Q: The target is a phage tail assembly chaperone from Acinetobacter tandoii, possibly just one domain: MNTANAIALPNLASLFLAAADNREIETHEIEGLGKVGIKKLSIAARDEWVASEKHSTICLLQNAVCDPDTGSLVLKEIELERLKELPTTIVDSLIEKIFKHNGMKTVKDLREEQQSEELKNSKADQS

The starting binder is a nanobody, numbered sequentially along its chain: QVQLVESGGGSVQPGGSLRLSCVVSGYTDSIKTVGWFRQVPGKGLEWVSGILRNLGYTYYADSVKGRFTISQDNAKNTVYLQMNSLKPEDTAMYYCAASGEYSLGGEDYDYWGKGTQVTVSS

Backbone model:
Amino acid sequence: MNTANAIALPNLASLFLAAADNREIETHEIEGLGKVGIKKLSIAARDEWVASEKHSTICLLQNAVCDPDTGSLVLKEIELERLKELPTTIVDSLIEKIFKHNGMKTVKDLREEQQSEELKNSKADQS
Amino acid sequence: QVQLVESGGGSVQPGGSLRLSCVVSGYTDSIKTVGWFRQVPGKGLEWVSGILRNLGYTYYADSVKGRFTISQDNAKNTVYLQMNSLKPEDTAMYYCAASGEYSLGGEDYDYWGKGTQVTVSS
């Protein structure tokens, strides 16, 4: 069974590797900073964030905020004590973009999905 | 000073529902996350669900996804946990906690309630 499926099976493993190596970046113009990249979180970055014992917010920023052209996680190069001095408005804006880019849903989003024209299907949008 | 008070615990049969409430007094703009944790006898503390105060994002532990719903009413400074399709393994002391960080389930929570008992038994 190798004609069509043989190409798909070896290529599927390569597609997973490509997804890991080329996580999607969204570029945002941030007042006072210029262009900033927001990189999709890896499983490792999420696990690090979950396991963080202190400074969970900075941990998240360091694993998602990047150079929009290179994808380099530039905040990992900055000392923690200097990152603590970032304005809260900038931090909150960046965190919102990280969550949106990673498909996290608000209570409002979930309610709107339930109220859509397919609301009568009432399927498992309880999460 | 931030204080959290849980309520709504009790005893219920499997398949039943309960709604927990967490009233946050002294709630300030510095609080970014409110979460629910539980301590199951014979196991350690387990994160259950969280909500980001001003952004409204929610997320859940895999063990409760689809059965539990976290929500908030900021006018009442209250966070809710609606627990449906309850199972005996959901039996635990449930704690509400708050963090000044955007936290998922780490140890980065500074304020804790005293807990409310949930018992699911047949």

Where do they meet?

A: The site spans target R46 to L60 and T88 to L110, both mixing helix and loop. The binder's CDR3 lies mainly against the first stretch and its CDR2 against the second, while CDR1 forms a salt bridge to target D92. All structures and outcomes here come from a prediction model, and real binding may differ. Each mutant is compared with the template, the best design so far.

Q: What do the binder substitutions S103->W and D108->W do?

A: The mutant scores far below the template and has no reliable pose. Binder S103 only grazes target W49 and S56, while binder D108 hydrogen-bonds to target S56. Two bulky rings may crowd this spot, and tryptophan cannot accept a hydrogen bond as aspartate does.

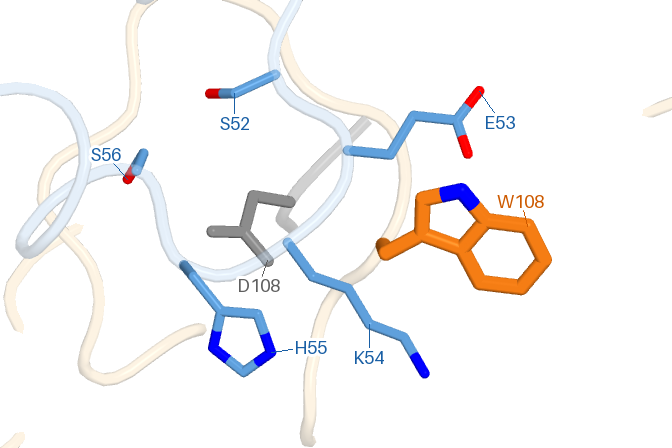
D108->W near target E53, H55 and S56, with the old side chain gray, the new one orange and target residues blue. Throughout, dashed lines are the polar contacts of just the one model drawn; the discussion ignores those that don't recur across predictions.

Q: What about S103->P with L104->P?

A: It is far inferior by the score, again without a dependable pose. Binder L104 rests on target W49 and V50. Proline shortens that hydrophobic reach, and two in succession may bend CDR3 out of shape.

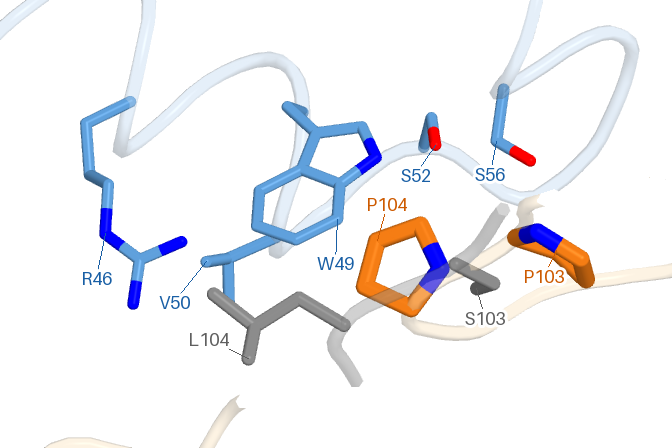
S103->P and L104->P beside target W49, V50 and S56.

Q: And Y59->N, Y102->R and D108->G?

A: These come out far behind in the prediction, with no settled placement. Binder Y59 lies against target M104. Binder Y102 packs against target T57, D92 and I95 and hydrogen-bonds to D92, bridging both stretches. Losing both rings and the aspartate's bond to target S56 probably removes too much support.

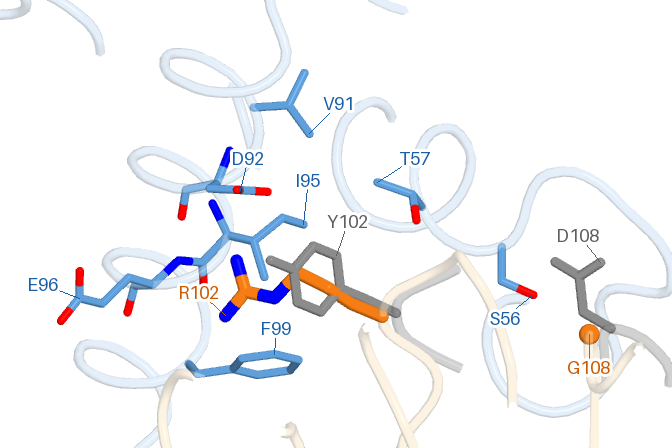
Y102->R and D108->G, overlaid on the template's pose, near target S56, T57, D92 and I95.

Q: How do Y59->F and E107->H fare?

A: This mutant scores above the template and replaces it. Without the hydroxyl, the ring at binder 59 touches target W49 and F99 as well as M104, a nonpolar patch. Binder E107 sits near the like-charged target E53, whereas histidine packs against it without that repulsion. Either substitution could account for the gain.

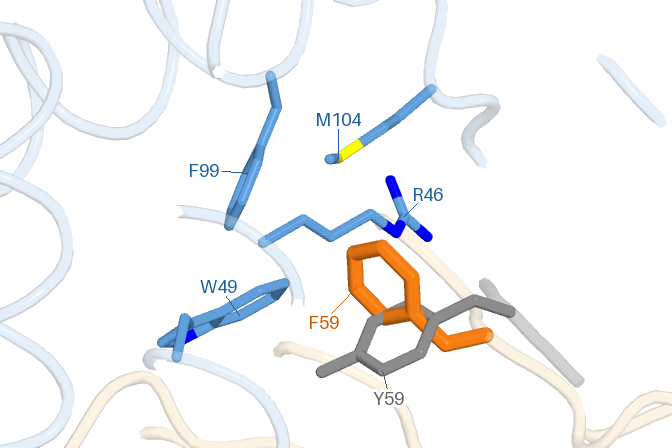
Y59->F among target W49, F99 and M104.

Q: What happens with Y57->F, T58->V and S103->P?

A: The mutant is far superior by the score and becomes the template. Binder F57 keeps the tyrosine's contacts with target E96, F99 and M104 to T106, and adds K100. Binder V58 preserves the backbone hydrogen bond to target K105, though packing against V107 goes. Binder P103, like the serine, only brushes the target, while binder Y102 gains a backbone bond to target S56. Credit cannot be divided, but this proline is tolerated here, suggesting that the earlier double proline suffered from position 104 or the pairing.

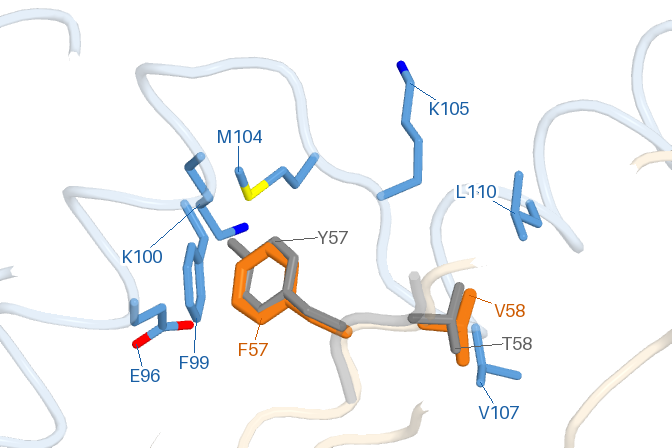
Y57->F and T58->V beside target F99, K100, M104 and K105.

Q: What about F57->Y and F59->Y, together with L104->R?

A: That scores far below the template. Binder 57 keeps its neighbours, binder 59 trades target M104 for W49, and binder R104 still lies on target W49 and V50. Such small contact changes hardly explain the drop. Placing hydroxyls and a charge against nonpolar surfaces may be costly.

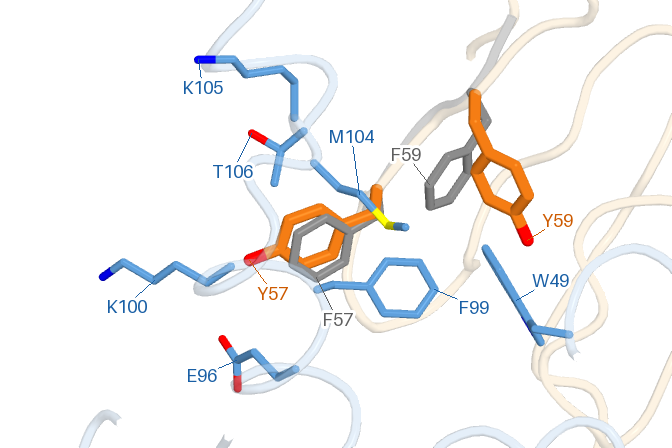
F57->Y and F59->Y near target W49, F99, K100 and M104.

Q: And L52->F, L55->I and G56->L?

A: They come out behind in the prediction. Binder F52 adds target W49 to the leucine's contact with F99, and binder I55 adds target D92 and F99 to I95 and E96. Binder 56 keeps its backbone bond to target V107, but binder F59 loses target F99. The new side chains may compete for space, or the loop may need glycine's flexibility.

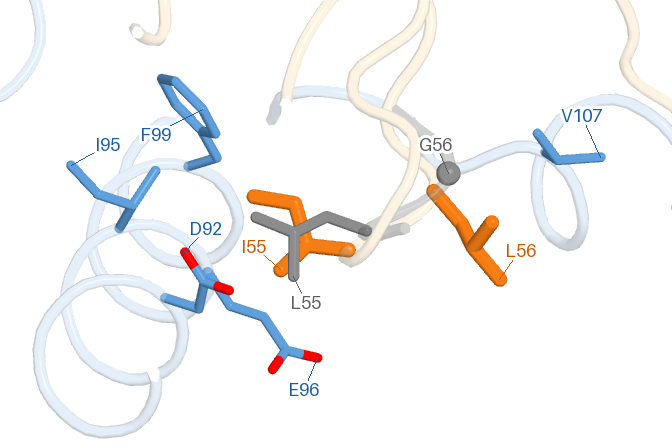
L55->I and G56->L near target I95, E96, F99 and V107.

Q: How about K32->N, G106->R and D108->E?

A: By the score, this mutant is inferior. Binder N32, short and neutral, loses the salt bridge to target D92. Binder G106 skims target V50 and S52, but arginine finds no lasting partner. Binder E108 retains the aspartate's hydrogen bonds to target H55 and S56, so the lost salt bridge is a likelier cause.

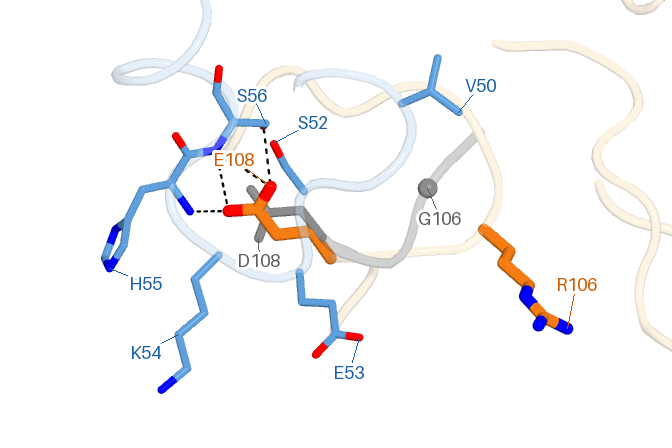
D108->E and G106->R beside target V50, S52, H55 and S56.

Q: What do K32->R, L52->V and L104->Y give?

A: They come out ahead in the prediction and carry forward as the template. Binder R32 keeps the salt bridge to target D92, and the smaller binder V52 eases away from target F99. Binder Y104 covers target W49 and V50 as leucine does, and also hydrogen-bonds to R46. Meanwhile binder F59 regains target W49, and binder H107 hydrogen-bonds to target E53. The tyrosine plausibly helps, though it is not tested alone.

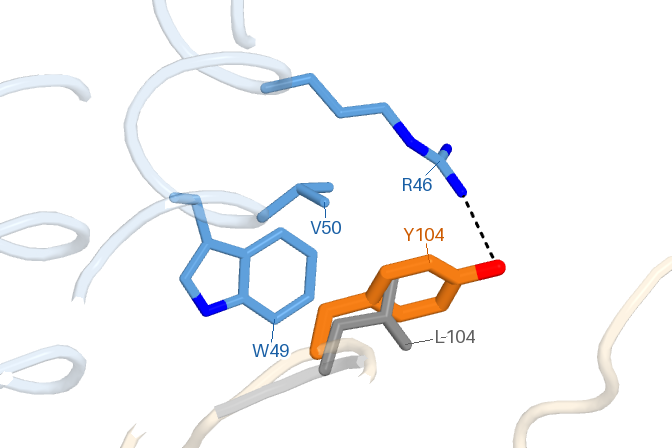
L104->Y against target R46, W49 and V50.

Q: And F57->M with D108->N?

A: The pair scores below the template. Binder M57 lacks the ring's contacts with target E96 and T106. Binder N108 still hydrogen-bonds to target S56 but loses the bond to the H55 backbone. A flat ring and a carboxylate seem to fit more fully.

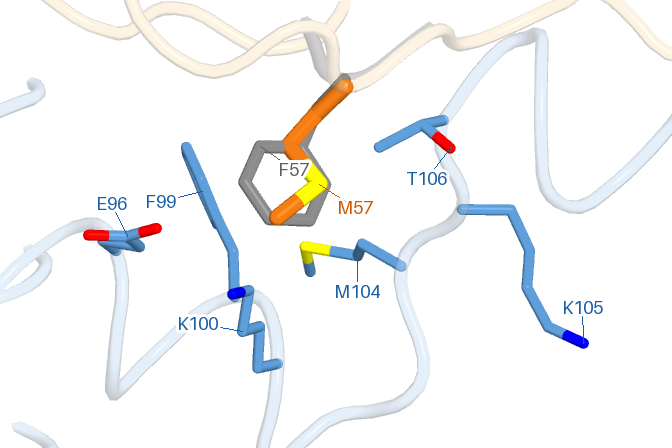
F57->M among target E96, F99, K100, M104 and T106.

Q: What about V58->D, Y104->Q and H107->R?

A: This mutant is inferior by the score. Binder D58 loses the backbone bond to target K105. Binder Q104 keeps target W49 but gives up V50 and R46. Binder R107 makes backbone bonds to target S52 and E53, yet forms no salt bridge and loses histidine's packing on A51 and E53. The losses apparently outweigh the new bonds.

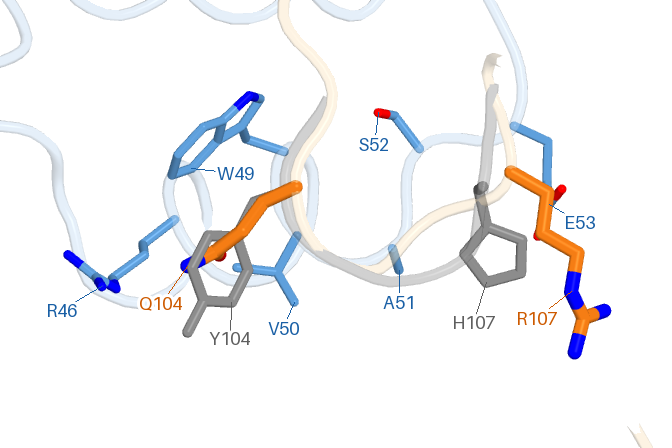
H107->R and Y104->Q near target R46, W49, S52 and E53.

Q: How do I51->L, F57->Y and Y102->R do?

A: They come out far behind in the prediction, with the pose left uncertain. Binder I51 hardly reaches target V107, and tyrosine at binder 57 allows a pose in other designs. Suspicion therefore falls on replacing binder Y102, whose ring lies against target T57, I95 and F99, where a charged chain may fit poorly.

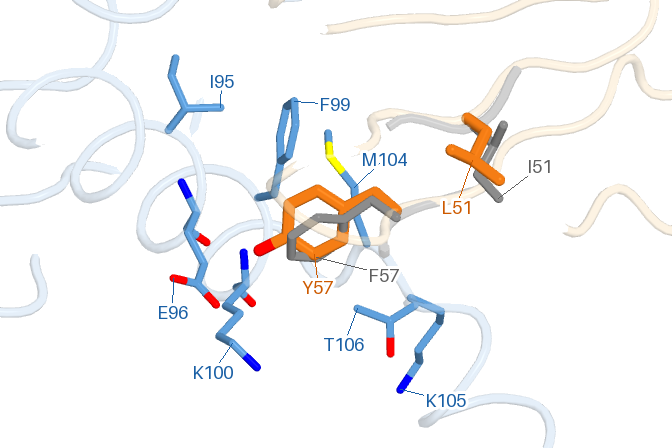
F57->Y and I51->L, overlaid on the template's pose, with target F99, K100 and M104.

Q: And E101->G with H107->D?

A: The mutant scores below the template. Binder E101 packs against target H55 and hydrogen-bonds to the side chain and backbone of T57, which glycine only grazes. Binder D107 loses the hydrogen bond to target E53 and puts a negative charge beside it. Both could hurt.

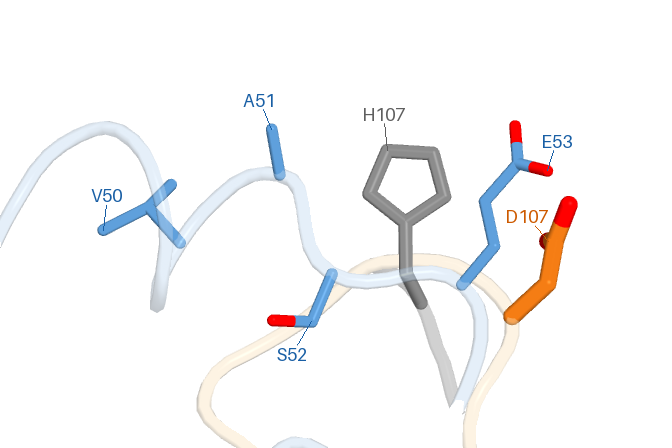
H107->D next to target A51, S52 and E53.

Q: What follows from L55->R, F57->H and F59->M?

A: The score rates this one inferior. Binder R55 gains a salt bridge to target E96 but leaves I95. Binder H57 loses target E96, K100 and K105, and binder M59 keeps only target M104, dropping W49 and F99. The ion pair seemingly cannot repay so much lost packing.

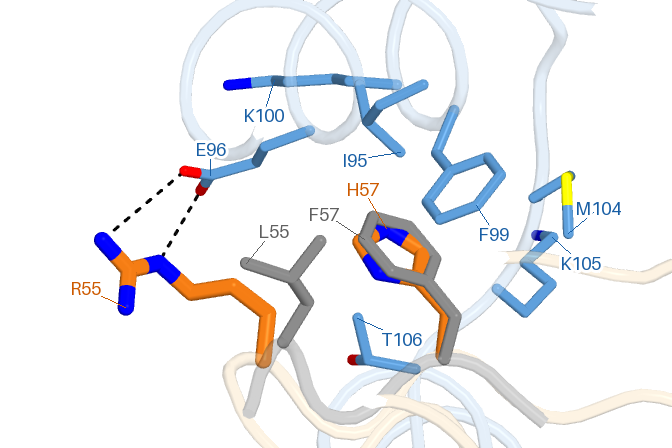
F57->H and L55->R near target I95, E96, F99 and K100.

Q: What about N54->P, F57->Y and H107->D?

A: They come out behind in the prediction. Binder P54 loses the asparagine's faint contact with target D92, binder Y57 no longer touches target K100, and binder D107 again faces the like-charged target E53. Repulsion is a reasonable suspect, though the proline and hydroxyl may contribute.

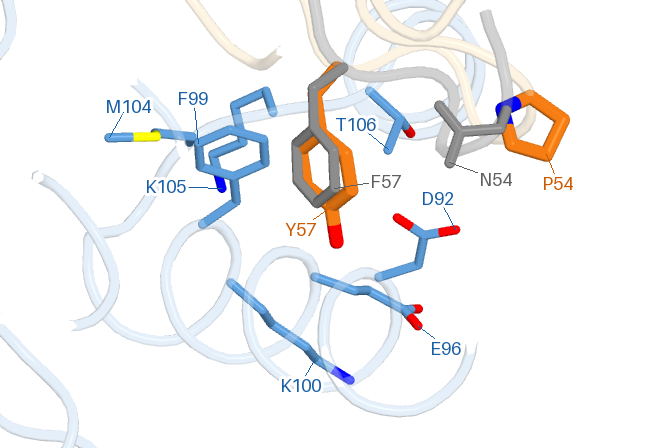
F57->Y and N54->P near target D92, F99 and K100.

Q: And V52->Y, F59->E and Y102->Q?

A: This scores far below the template and yields no trustworthy pose. Binder 52, just touching target F99, grows much larger, and binder 59 brings a charge to the patch of target W49, F99 and M104. Binder 102 loses the ring whose hydroxyl can bond to target D92. Any of these could unseat the nanobody.

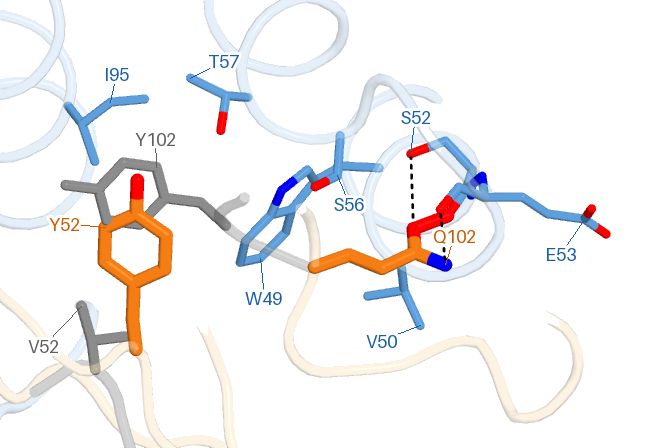
Y102->Q and V52->Y near target W49, S56, T57 and I95.

Q: Which design is best overall?

A: The one carrying K32->R, L52->V, Y57->F, T58->V, Y59->F, S103->P, L104->Y and E107->H. It scores far above the start, with a confidently predicted interface: QVQLVESGGGSVQPGGSLRLSCVVSGYTDSIRTVGWFRQVPGKGLEWVSGIVRNLGFVFYADSVKGRFTISQDNAKNTVYLQMNSLKPEDTAMYYCAASGEYPYGGHDYDYWGKGTQVTVSS

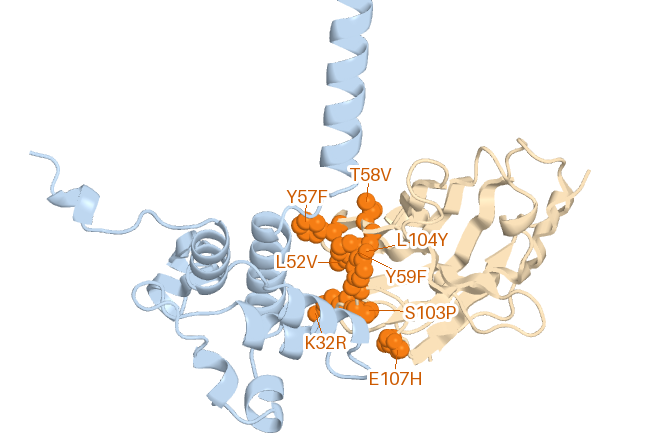
The final complex, with the target pale blue, the binder pale orange and side chains differing from the start as orange spheres.

Q: What does this target want from a binder?

A: Since substitutions come in groups, preferences at single positions are inferences. In CDR2, the predictions favor phenylalanine at binder 57 and 59 around target F99 and M104, leucine at 55 against target I95, and backbone bonds from binder 56 and 58 to target V107 and K105.

In CDR3, they favor tyrosine at binder 102, since every mutant replacing it lacks a reliable pose, and another at 104 covering target W49 and V50 while reaching R46. Carboxylates at binder 101 and 108 suit the hydrogen-bond donors of target H55 to T57, and histidine at binder 107 suits target E53. In CDR1, binder 32 should stay positive for target D92.

The predictions disfavor an acid at binder 107, polar or charged replacements for the CDR2 phenylalanines, large rings at binder 52, 103 or 108, and consecutive prolines at binder 103 and 104.